# Designing a nanobody against a Legionella anti-sigma-B factor antagonist

The target is a putative anti-sigma-B factor antagonist from Legionella, also called an anti-anti-sigma-B factor. Proteins of this family take part in a partner-switching system that controls sigma factors, the subunits that direct RNA polymerase to its promoters.

Target sequence: MANFKPDNQITFATAETCRRRLVDFIKTNHEPEVVVDLSEVNHCDSAGLALLIEAQRLCRQLHKRCQIINIPPLVHALAEFCGLEKIVVS

## The site and the starting nanobody

The site combines a loop, Asn42 to Asp45, with helical residues: Ser46 and Leu49, then Pro73, Leu74, His76, Ala77, Leu78, Glu80, Phe81 and Cys82. Much of it is apolar, but Glu80 and Asp45 carry negative charge and the loop offers polar backbone.

The binder is a nanobody, a single antibody domain that reaches its target through three loops, CDR1, CDR2 and CDR3. Residues in both chains are numbered sequentially along the sequences shown.

Starting nanobody: QVQLVESGGGLVQAGGSLRLSCAASGFTSPILVMHWYRQAPGKEREWVAAILSRSGRTHYADSVKGRFTISRDNAKNTVYLQMNSLKPEDTAVYYCNVHVLRPGLSHVNYWGQGTQVTVSA

This is the structural model for those sequences.
Amino acid sequence: MANFKPDNQITFATAETCRRRLVDFIKTNHEPEVVVDLSEVNHCDSAGLALLIEAQRLCRQLHKRCQIINIPPLVHALAEFCGLEKIVVS
Amino acid sequence: QVQLVESGGGLVQAGGSLRLSCAASGFTSPILVMHWYRQAPGKEREWVAAILSRSGRTHYADSVKGRFTISRDNAKNTVYLQMNSLKPEDTAVYYCNVHVLRPGLSHVNYWGQGTQVTVSA
């Protein structure tokens, strides 16, 4: 079971580092499903939402399922505000 | 001027109920989510419940699921926490918190001053 767990911020300030970790995790993991666990996230902005979308896109390109779990209410609210509810549906 | 005012705290026996209110005023940007947090003496502040402003969808900490209900009155711009089957471990200062949208899909939060809830054995 492959779990990727971002630190407490997925924001413009942290997105590049988090993106590199995520891409490496997805490409080097041999499991057919990738789980992104947001349980520690307490700050998110447009860069964070973009990262979640990129995770789904990369997994699809590599023929893997991507599931985002433990989504904080703040992240749900941001996604709903932007019309990106697909991110929050597992 | 942005204000969050909590009320409804008090002393109650275990097994009893209380209803907390948080009146929000002075907000000019969209509120994304409203929360209740609590902090017991000597402990870290912990999240209790949330309600999403747009959809009204609710979320709860495991420790309060089935006992607490968060709700809101959009006409009064007020959020509530109905607390049932109270336990001594629910004793804490309860805080209202809101996250407000900022440019770049960023956010900022505001805190109320808190209301004391004491549950006696």

Every structure and every outcome described here was computed, not measured at the bench, so all statements about binding are model predictions. Each candidate changed the best design so far, called the parent sequence, and a swap was carried forward only if it was predicted to improve on that parent. Try to guess each result from the chemistry before reading on.

## CDR1, CDR3 and the Phe81 patch

The first candidate carried L32F. In the parent sequence, the binder's Leu32, in CDR1, packed against the target's Leu78 and Phe81. With L32F in place, the target was predicted to be engaged worse than by the parent sequence, which therefore stayed as it was. The model gave no reliable placement for the new Phe32, so there are no contacts to interpret. Phenylalanine is just as greasy as leucine but larger, and the space here may not accommodate the extra bulk.

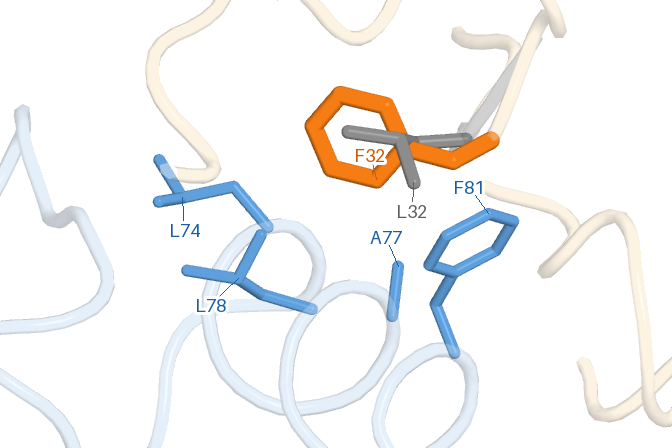
Close-up of L32F on the binder, with the old side chain in gray, the new one in orange and the target's Leu74, Ala77, Leu78 and Phe81 in blue. These views use one predicted model apiece and draw its polar contacts as dashes; a bond that most other predictions lack is treated as absent in the text.

Next came L105K, in CDR3. The binder's Leu105 sat against the target's Ser46, Phe81 and Cys82. For the L105K variant, predicted binding to the target deteriorated by a large margin, and the swap was dropped. Again the model offered no dependable position for the new side chain. A likely reason is that lysine brings a positive charge to a spot where leucine had been making largely apolar contact.

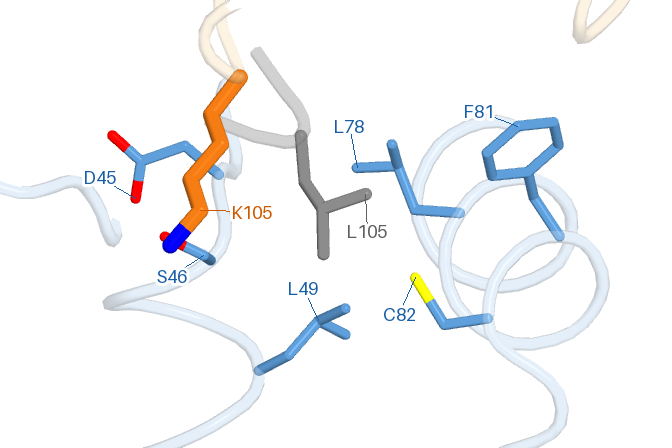
Close-up of L105K on the binder, laid onto the earlier design's pose, with the target's Asp45, Ser46, Leu49, Leu78, Phe81 and Cys82.

The third candidate was R54N, in CDR2. The binder's Arg54 lay against the target's Phe81, and its side chain hydrogen-bonded to the backbone of Glu80 and Phe81. Predicted binding to the target was examined for R54N, and the result was parity with the parent sequence, which was kept. The shorter Asn54 made only slight contact with Glu80 and Phe81, while the binder's Arg57 moved into contact with the target's His76. That new contact may have made up for some of what was lost.

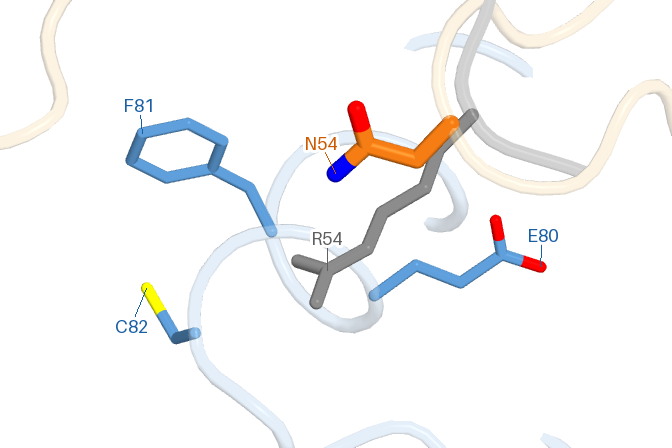
Close-up of R54N on the binder, with the target's Glu80, Phe81 and Cys82.

## CDR2 over Pro73 and Glu80

H59W changed a CDR2 residue, the binder's His59, whose one listed contact was with the target's Pro73. Our calculations indicated that H59W favored complex formation with the target, so it was carried forward and joined the parent sequence. Trp59 kept the contact with Pro73 and added one with His76. The broad aromatic surface of tryptophan probably covers more of this area than histidine could.

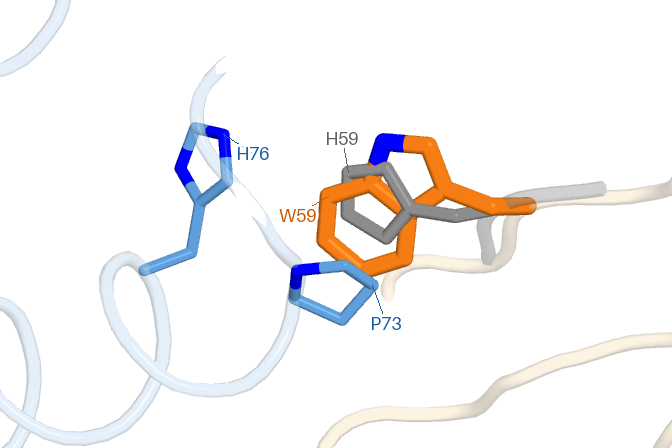
Close-up of H59W on the binder, with the target's Pro73 and His76.

With Trp59 now in the parent sequence, the next candidate added S55P. The binder's Ser55, also in CDR2, hydrogen-bonded to the target's Glu80. With S55P in place, the target was predicted to be engaged worse than by the parent sequence, and the swap was not kept. Pro55 still touched Glu80 but had no hydrogen bond to offer it, and the binder's Arg54 lost its bond to the backbone of Phe81. Proline's side chain cannot hydrogen-bond, which probably leaves the charged Glu80 less well satisfied.

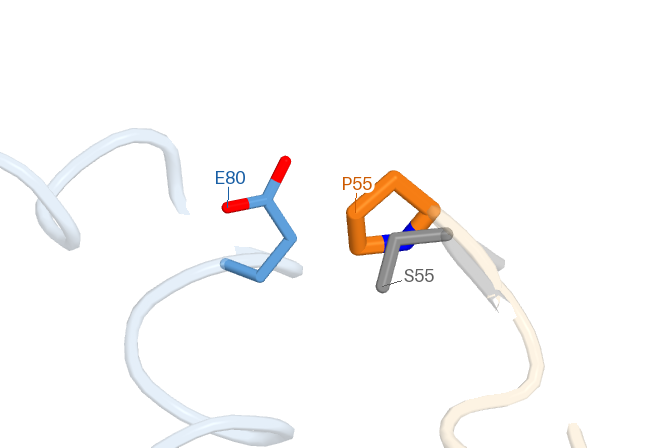
Close-up of S55P on the binder, with the target's Glu80.

S55L changed the same serine, and so the same hydrogen bond to the target's Glu80 was at stake. For the S55L variant, predicted binding to the target deteriorated, and Ser55 stayed. Leu55 lay against Glu80 without a hydrogen bond. The binder's Arg54 formed a salt bridge with Glu80 but gave up its bond to the backbone of Phe81. An apolar side chain is a poor match for a carboxylate, and the new salt bridge apparently did not compensate.

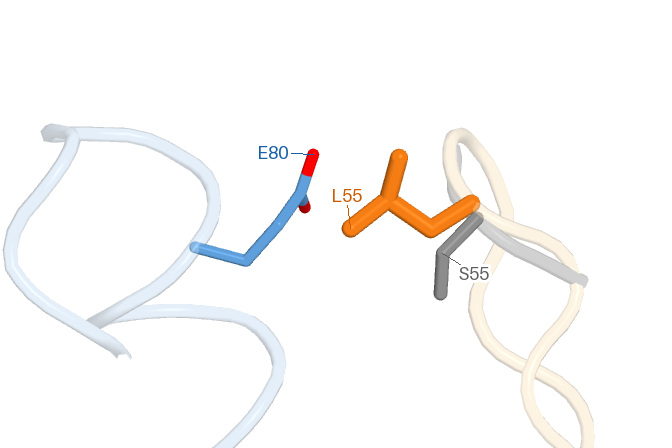
Close-up of S55L on the binder, with the target's Glu80.

The next candidate carried A50L. The binder's Ala50, at the start of this CDR2 stretch, packed closely on the target's Pro73. Predicted binding was examined for A50L, and the result was a large loss relative to the parent sequence, which was left unchanged. No trustworthy position emerged for Leu50. Alanine is small, and the likeliest explanation is that there is no room here for a longer side chain.

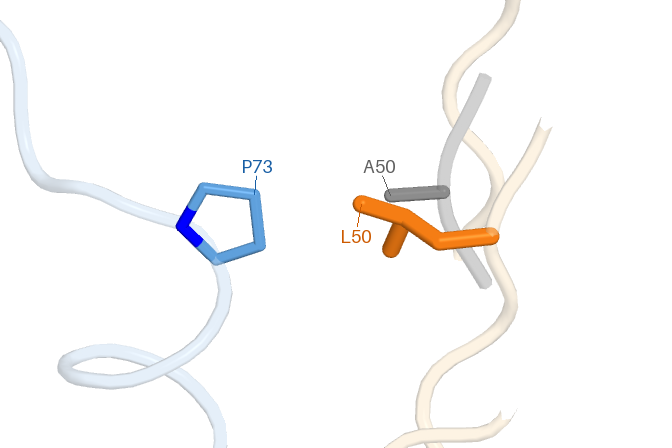
Close-up of A50L on the binder, with the target's Pro73.

L52D came next. The binder's Leu52 spanned three target residues, Pro73, His76 and Ala77. Our calculations indicated that L52D strongly disfavored complex formation with the target, and the leucine was retained. The model could not settle Asp52 into a reliable position. Swapping a greasy side chain for a charged one beside Pro73 and Ala77 probably costs both the apolar contact and the energy of stripping water from the charge.

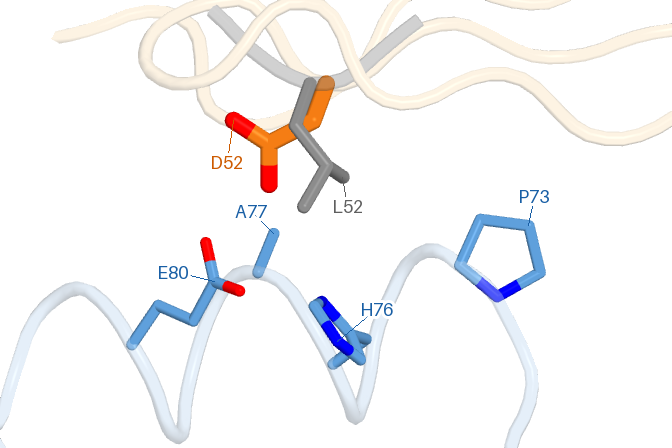
Close-up of L52D on the binder, with the target's Pro73, His76, Ala77 and Glu80.

## CDR3 along the Asn42 to Ser46 stretch

H107Y moved the changes to CDR3. The binder's His107 touched the target's His43 and Leu74, and its side chain hydrogen-bonded to the backbone of Cys44. With H107Y in place, the target was predicted to be engaged worse than by the parent sequence, so histidine stayed. Tyr107 kept its contact with Leu74 and hydrogen-bonded to His43, but the bond to Cys44 was gone. In CDR1, the binder's Leu32 also lost its contact with Leu78. The bulkier tyrosine may not fit the arrangement that suited histidine.

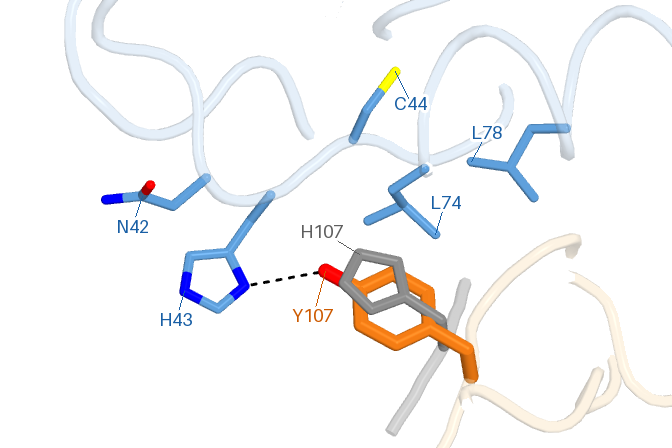
Close-up of H107Y on the binder, with the target's Asn42, His43, Cys44, Leu74 and Leu78.

In G104W, the smallest residue gave way to the largest. The binder's Gly104 met the target's Ser46 entirely through its own backbone, hydrogen-bonding to the serine's backbone and side chain. For the G104W variant, predicted binding to the target persisted unchanged, and the parent sequence was kept. Trp104 held both backbone hydrogen bonds, and its side chain reached the target's Phe12. Because the bonds to Ser46 do not depend on the side chain, the position can probably tolerate a large one.

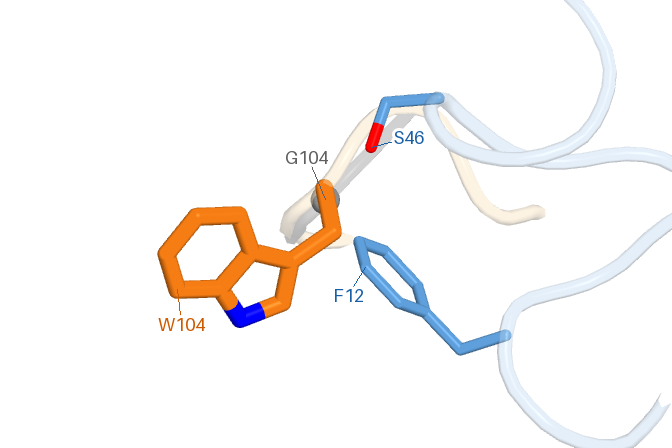
Close-up of G104W on the binder, with the target's Phe12 and Ser46.

H107N returned to His107, with its contacts to the target's His43 and Leu74 and its hydrogen bond to the backbone of Cys44. Predicted binding was examined for H107N, and the result was parity with the parent sequence, which stayed as it was. Asn107 kept the bond to the Cys44 backbone and the contact with Leu74, but not the one with His43. Elsewhere, the binder's Leu52 lost touch with Pro73. Asparagine is polar like histidine and smaller than tyrosine, which may be why it was tolerated.

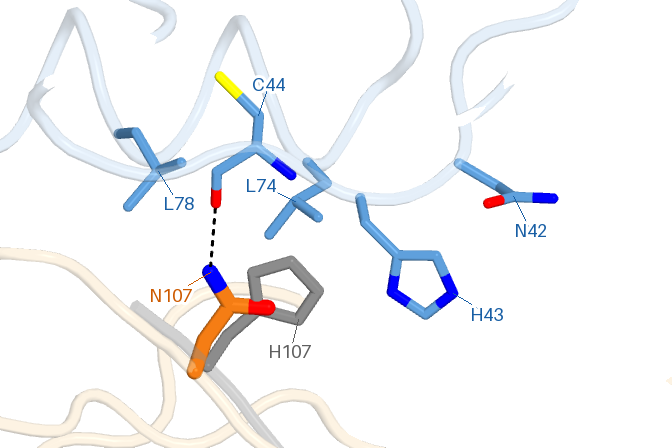
Close-up of H107N on the binder, with the target's Asn42, His43, Cys44, Leu74 and Leu78.

## The outer edge of CDR2 and the base of CDR1

R57Y altered the edge of CDR2, where the binder's Arg57 made only light contact with the target's His76 and Val89. Our calculations indicated that R57Y disfavored complex formation with the target, and arginine was kept. Tyr57 found no lasting contact with the target. The binder's Val33 lost its contact with Leu74, and Leu52 its contact with Pro73. Arginine's positive charge may help near an acidic target surface, though the direct contacts alone do not show it.

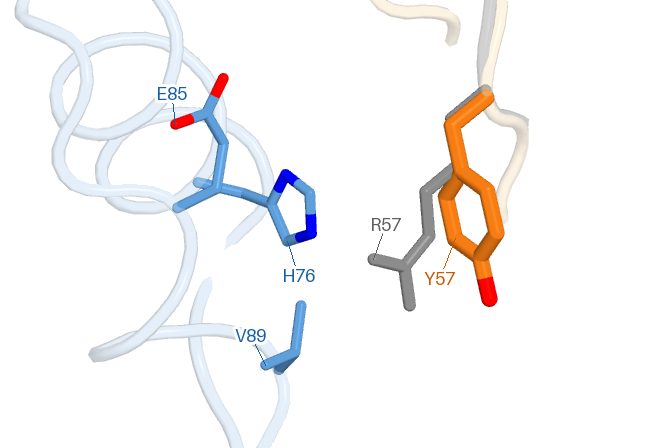
Close-up of R57Y on the binder, with the target's His76, Glu85 and Val89.

V33I made a small change in CDR1, adding one carbon to the binder's Val33, which packed on the target's Leu74. With V33I in place, the target was predicted to be engaged worse than by the parent sequence, and valine stayed. Ile33 rested on Pro73 instead of Leu74, and the binder's Leu52 lost its own contact with Pro73. The added bulk may have crowded its neighbor.

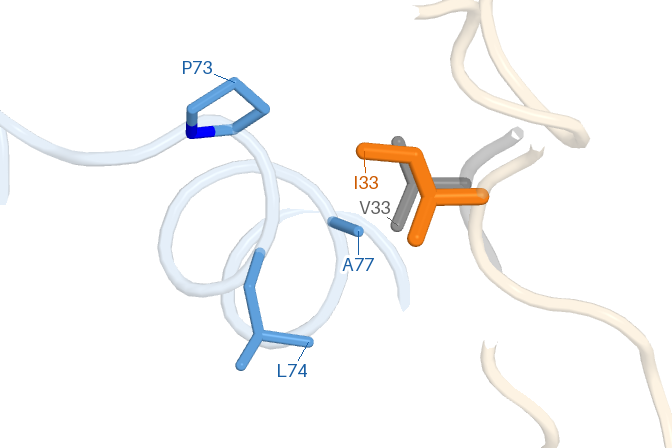
Close-up of V33I on the binder, with the target's Pro73, Leu74 and Ala77.

## Ser106 beside Asp45

The binder's Ser106, in CDR3, only grazed the target's Cys44 and Asp45. S106D put a negative charge there. For the S106D variant, predicted binding to the target persisted unchanged, and the parent sequence was kept. Asp106 hydrogen-bonded to the target's His43 but also lay against Asp45, which carries the same charge. The attraction and the repulsion may roughly cancel.

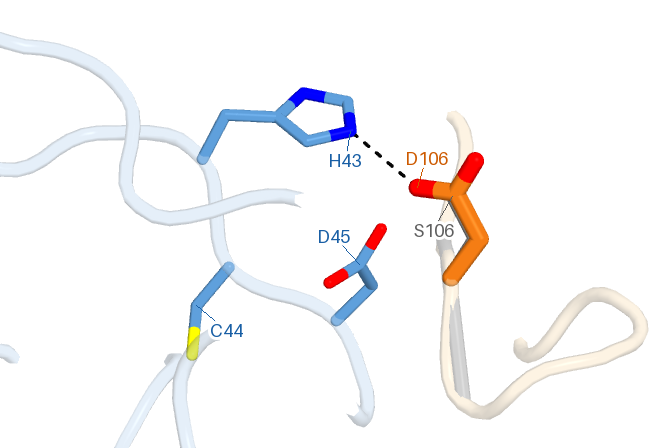
Close-up of S106D on the binder, with the target's His43, Cys44 and Asp45.

S106T kept the hydroxyl group and added a methyl group to a residue with only those light contacts to Cys44 and Asp45. Predicted binding was examined for S106T, and the result was a loss relative to the parent sequence, so serine remained. Thr106 touched the same two residues just as lightly. Two hydrogen bonds to the target's backbone disappeared, the one from the binder's Arg54 to Phe81 and the one from His107 to Cys44. The extra bulk may have disturbed the loop, but the contacts do not settle the matter.

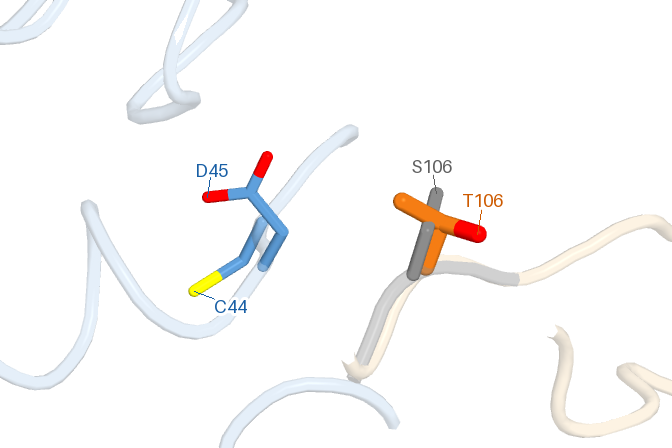
Close-up of S106T on the binder, with the target's Cys44 and Asp45.

## Leu52 and Leu105, the greasy anchors

L52I exchanged one apolar side chain for another of the same size. In the parent sequence, the binder's Leu52 packed on the target's Pro73, His76 and Ala77. Our calculations indicated that L52I was neutral toward complex formation with the target, and leucine was kept. Ile52 held on to His76 and Ala77 but not Pro73. Keeping the side chain apolar probably preserved most of what matters here.

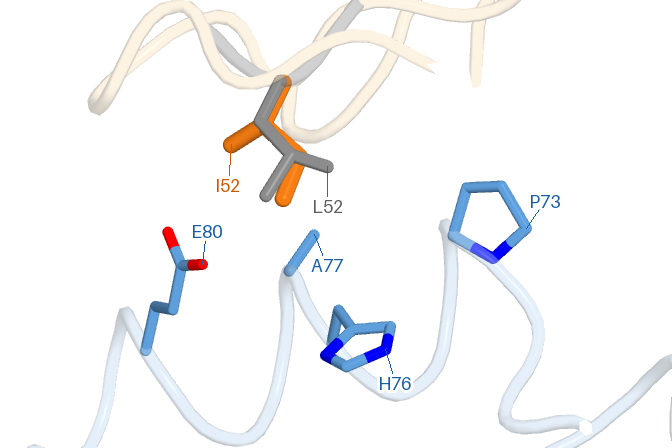
Close-up of L52I on the binder, with the target's Pro73, His76, Ala77 and Glu80.

L105F brought an aromatic ring to the place where the binder's Leu105 met the target's Ser46, Phe81 and Cys82. With L105F in place, the target was predicted to be engaged as well as by the parent sequence, which was retained. Phe105 touched the same three residues, while the binder's Arg54 lost its bond to the Phe81 backbone and Leu101 its contact with Phe81. The ring's own apolar contacts may have offset those losses.

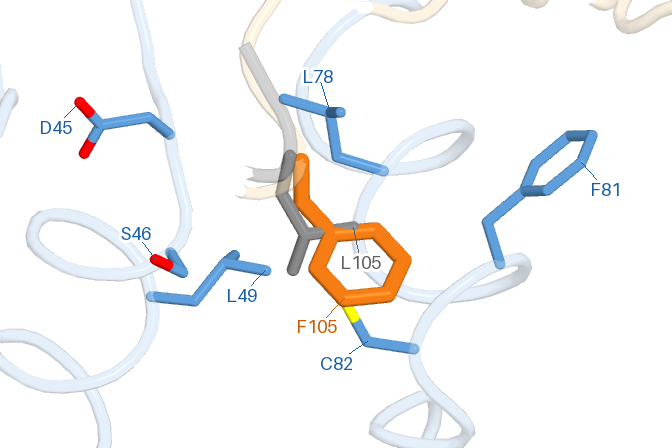
Close-up of L105F on the binder, with the target's Asp45, Ser46, Leu49, Leu78, Phe81 and Cys82.

## CDR3 over Leu74 and Phe81

H99Q replaced the binder's His99, a CDR3 residue resting on the target's Leu74. For the H99Q variant, predicted binding to the target improved, and the swap was carried forward beside Trp59. Gln99 still lay on Leu74. The binder's Val33 shifted from Leu74 to Pro73, and the hydrogen bonds from Arg54 to the Phe81 backbone and from His107 to the Cys44 backbone were lost. Nothing in these contacts accounts for the gain. Glutamine's flexible side chain may simply suit the spot better.

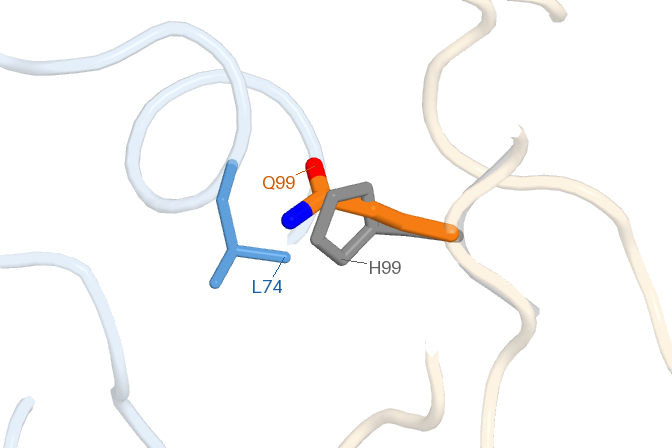
Close-up of H99Q on the binder, with the target's Leu74.

L101P was built on the parent sequence that now held both Trp59 and Gln99. The binder's Leu101 packed on the target's Phe81. Predicted binding was examined for L101P, and the result was a loss relative to the parent sequence, so leucine stayed. Pro101 still touched Phe81, and the binder's Leu32 gained contact with it while Arg54 lost its own. Proline restricts the backbone, which may not suit this loop.

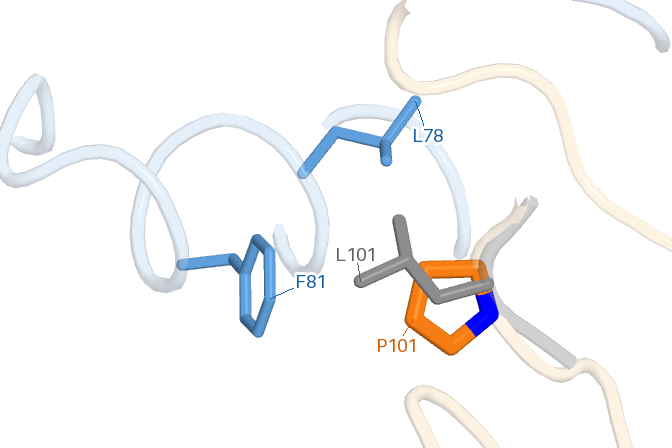
Close-up of L101P on the binder, with the target's Leu78 and Phe81.

## The final design

The best design overall combines H59W + H99Q, and it is predicted to bind far better than the starting nanobody. The model is moderately confident in its interface.

Final nanobody: QVQLVESGGGLVQAGGSLRLSCAASGFTSPILVMHWYRQAPGKEREWVAAILSRSGRTWYADSVKGRFTISRDNAKNTVYLQMNSLKPEDTAVYYCNVQVLRPGLSHVNYWGQGTQVTVSA

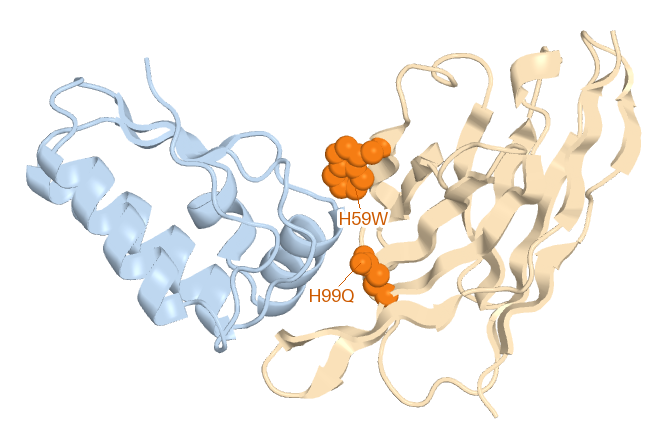
The whole final complex, with the target in pale blue, the binder in pale orange and the side chains that differ from the start shown as orange spheres.

## What this target wants from a binder

The predictions favor an apolar core made by CDR2 and CDR3. Binder position 52 should be greasy, leucine or isoleucine, to cover the target's His76 and Ala77. Position 105 should be leucine or phenylalanine, against Ser46, Phe81 and Cys82. A charge at either place was predicted to be very costly.

Size matters around that core. Position 50 calls for something as small as alanine against Pro73, and the predictions favor valine over isoleucine at 33 and leucine over phenylalanine at 32. Position 59 is the exception, where a broad tryptophan over Pro73 and His76 was predicted to help.

Polar groups belong at particular points. Serine at 55 pairs with Glu80, and neither proline nor leucine replaced it well. Position 107 favors histidine or asparagine over tyrosine, although its bond to the Cys44 backbone is not essential, since the final design lacks it. Glutamine is preferred to histidine at 99, for reasons the contacts leave open. At 57, arginine is favored over tyrosine.

Some positions are more forgiving. Asparagine did as well as arginine at 54, and tryptophan as well as glycine at 104, where the backbone does the work on Ser46. Position 106 accepted aspartate but not threonine, so tolerance there is hard to predict. At 101, leucine is a safer choice than proline.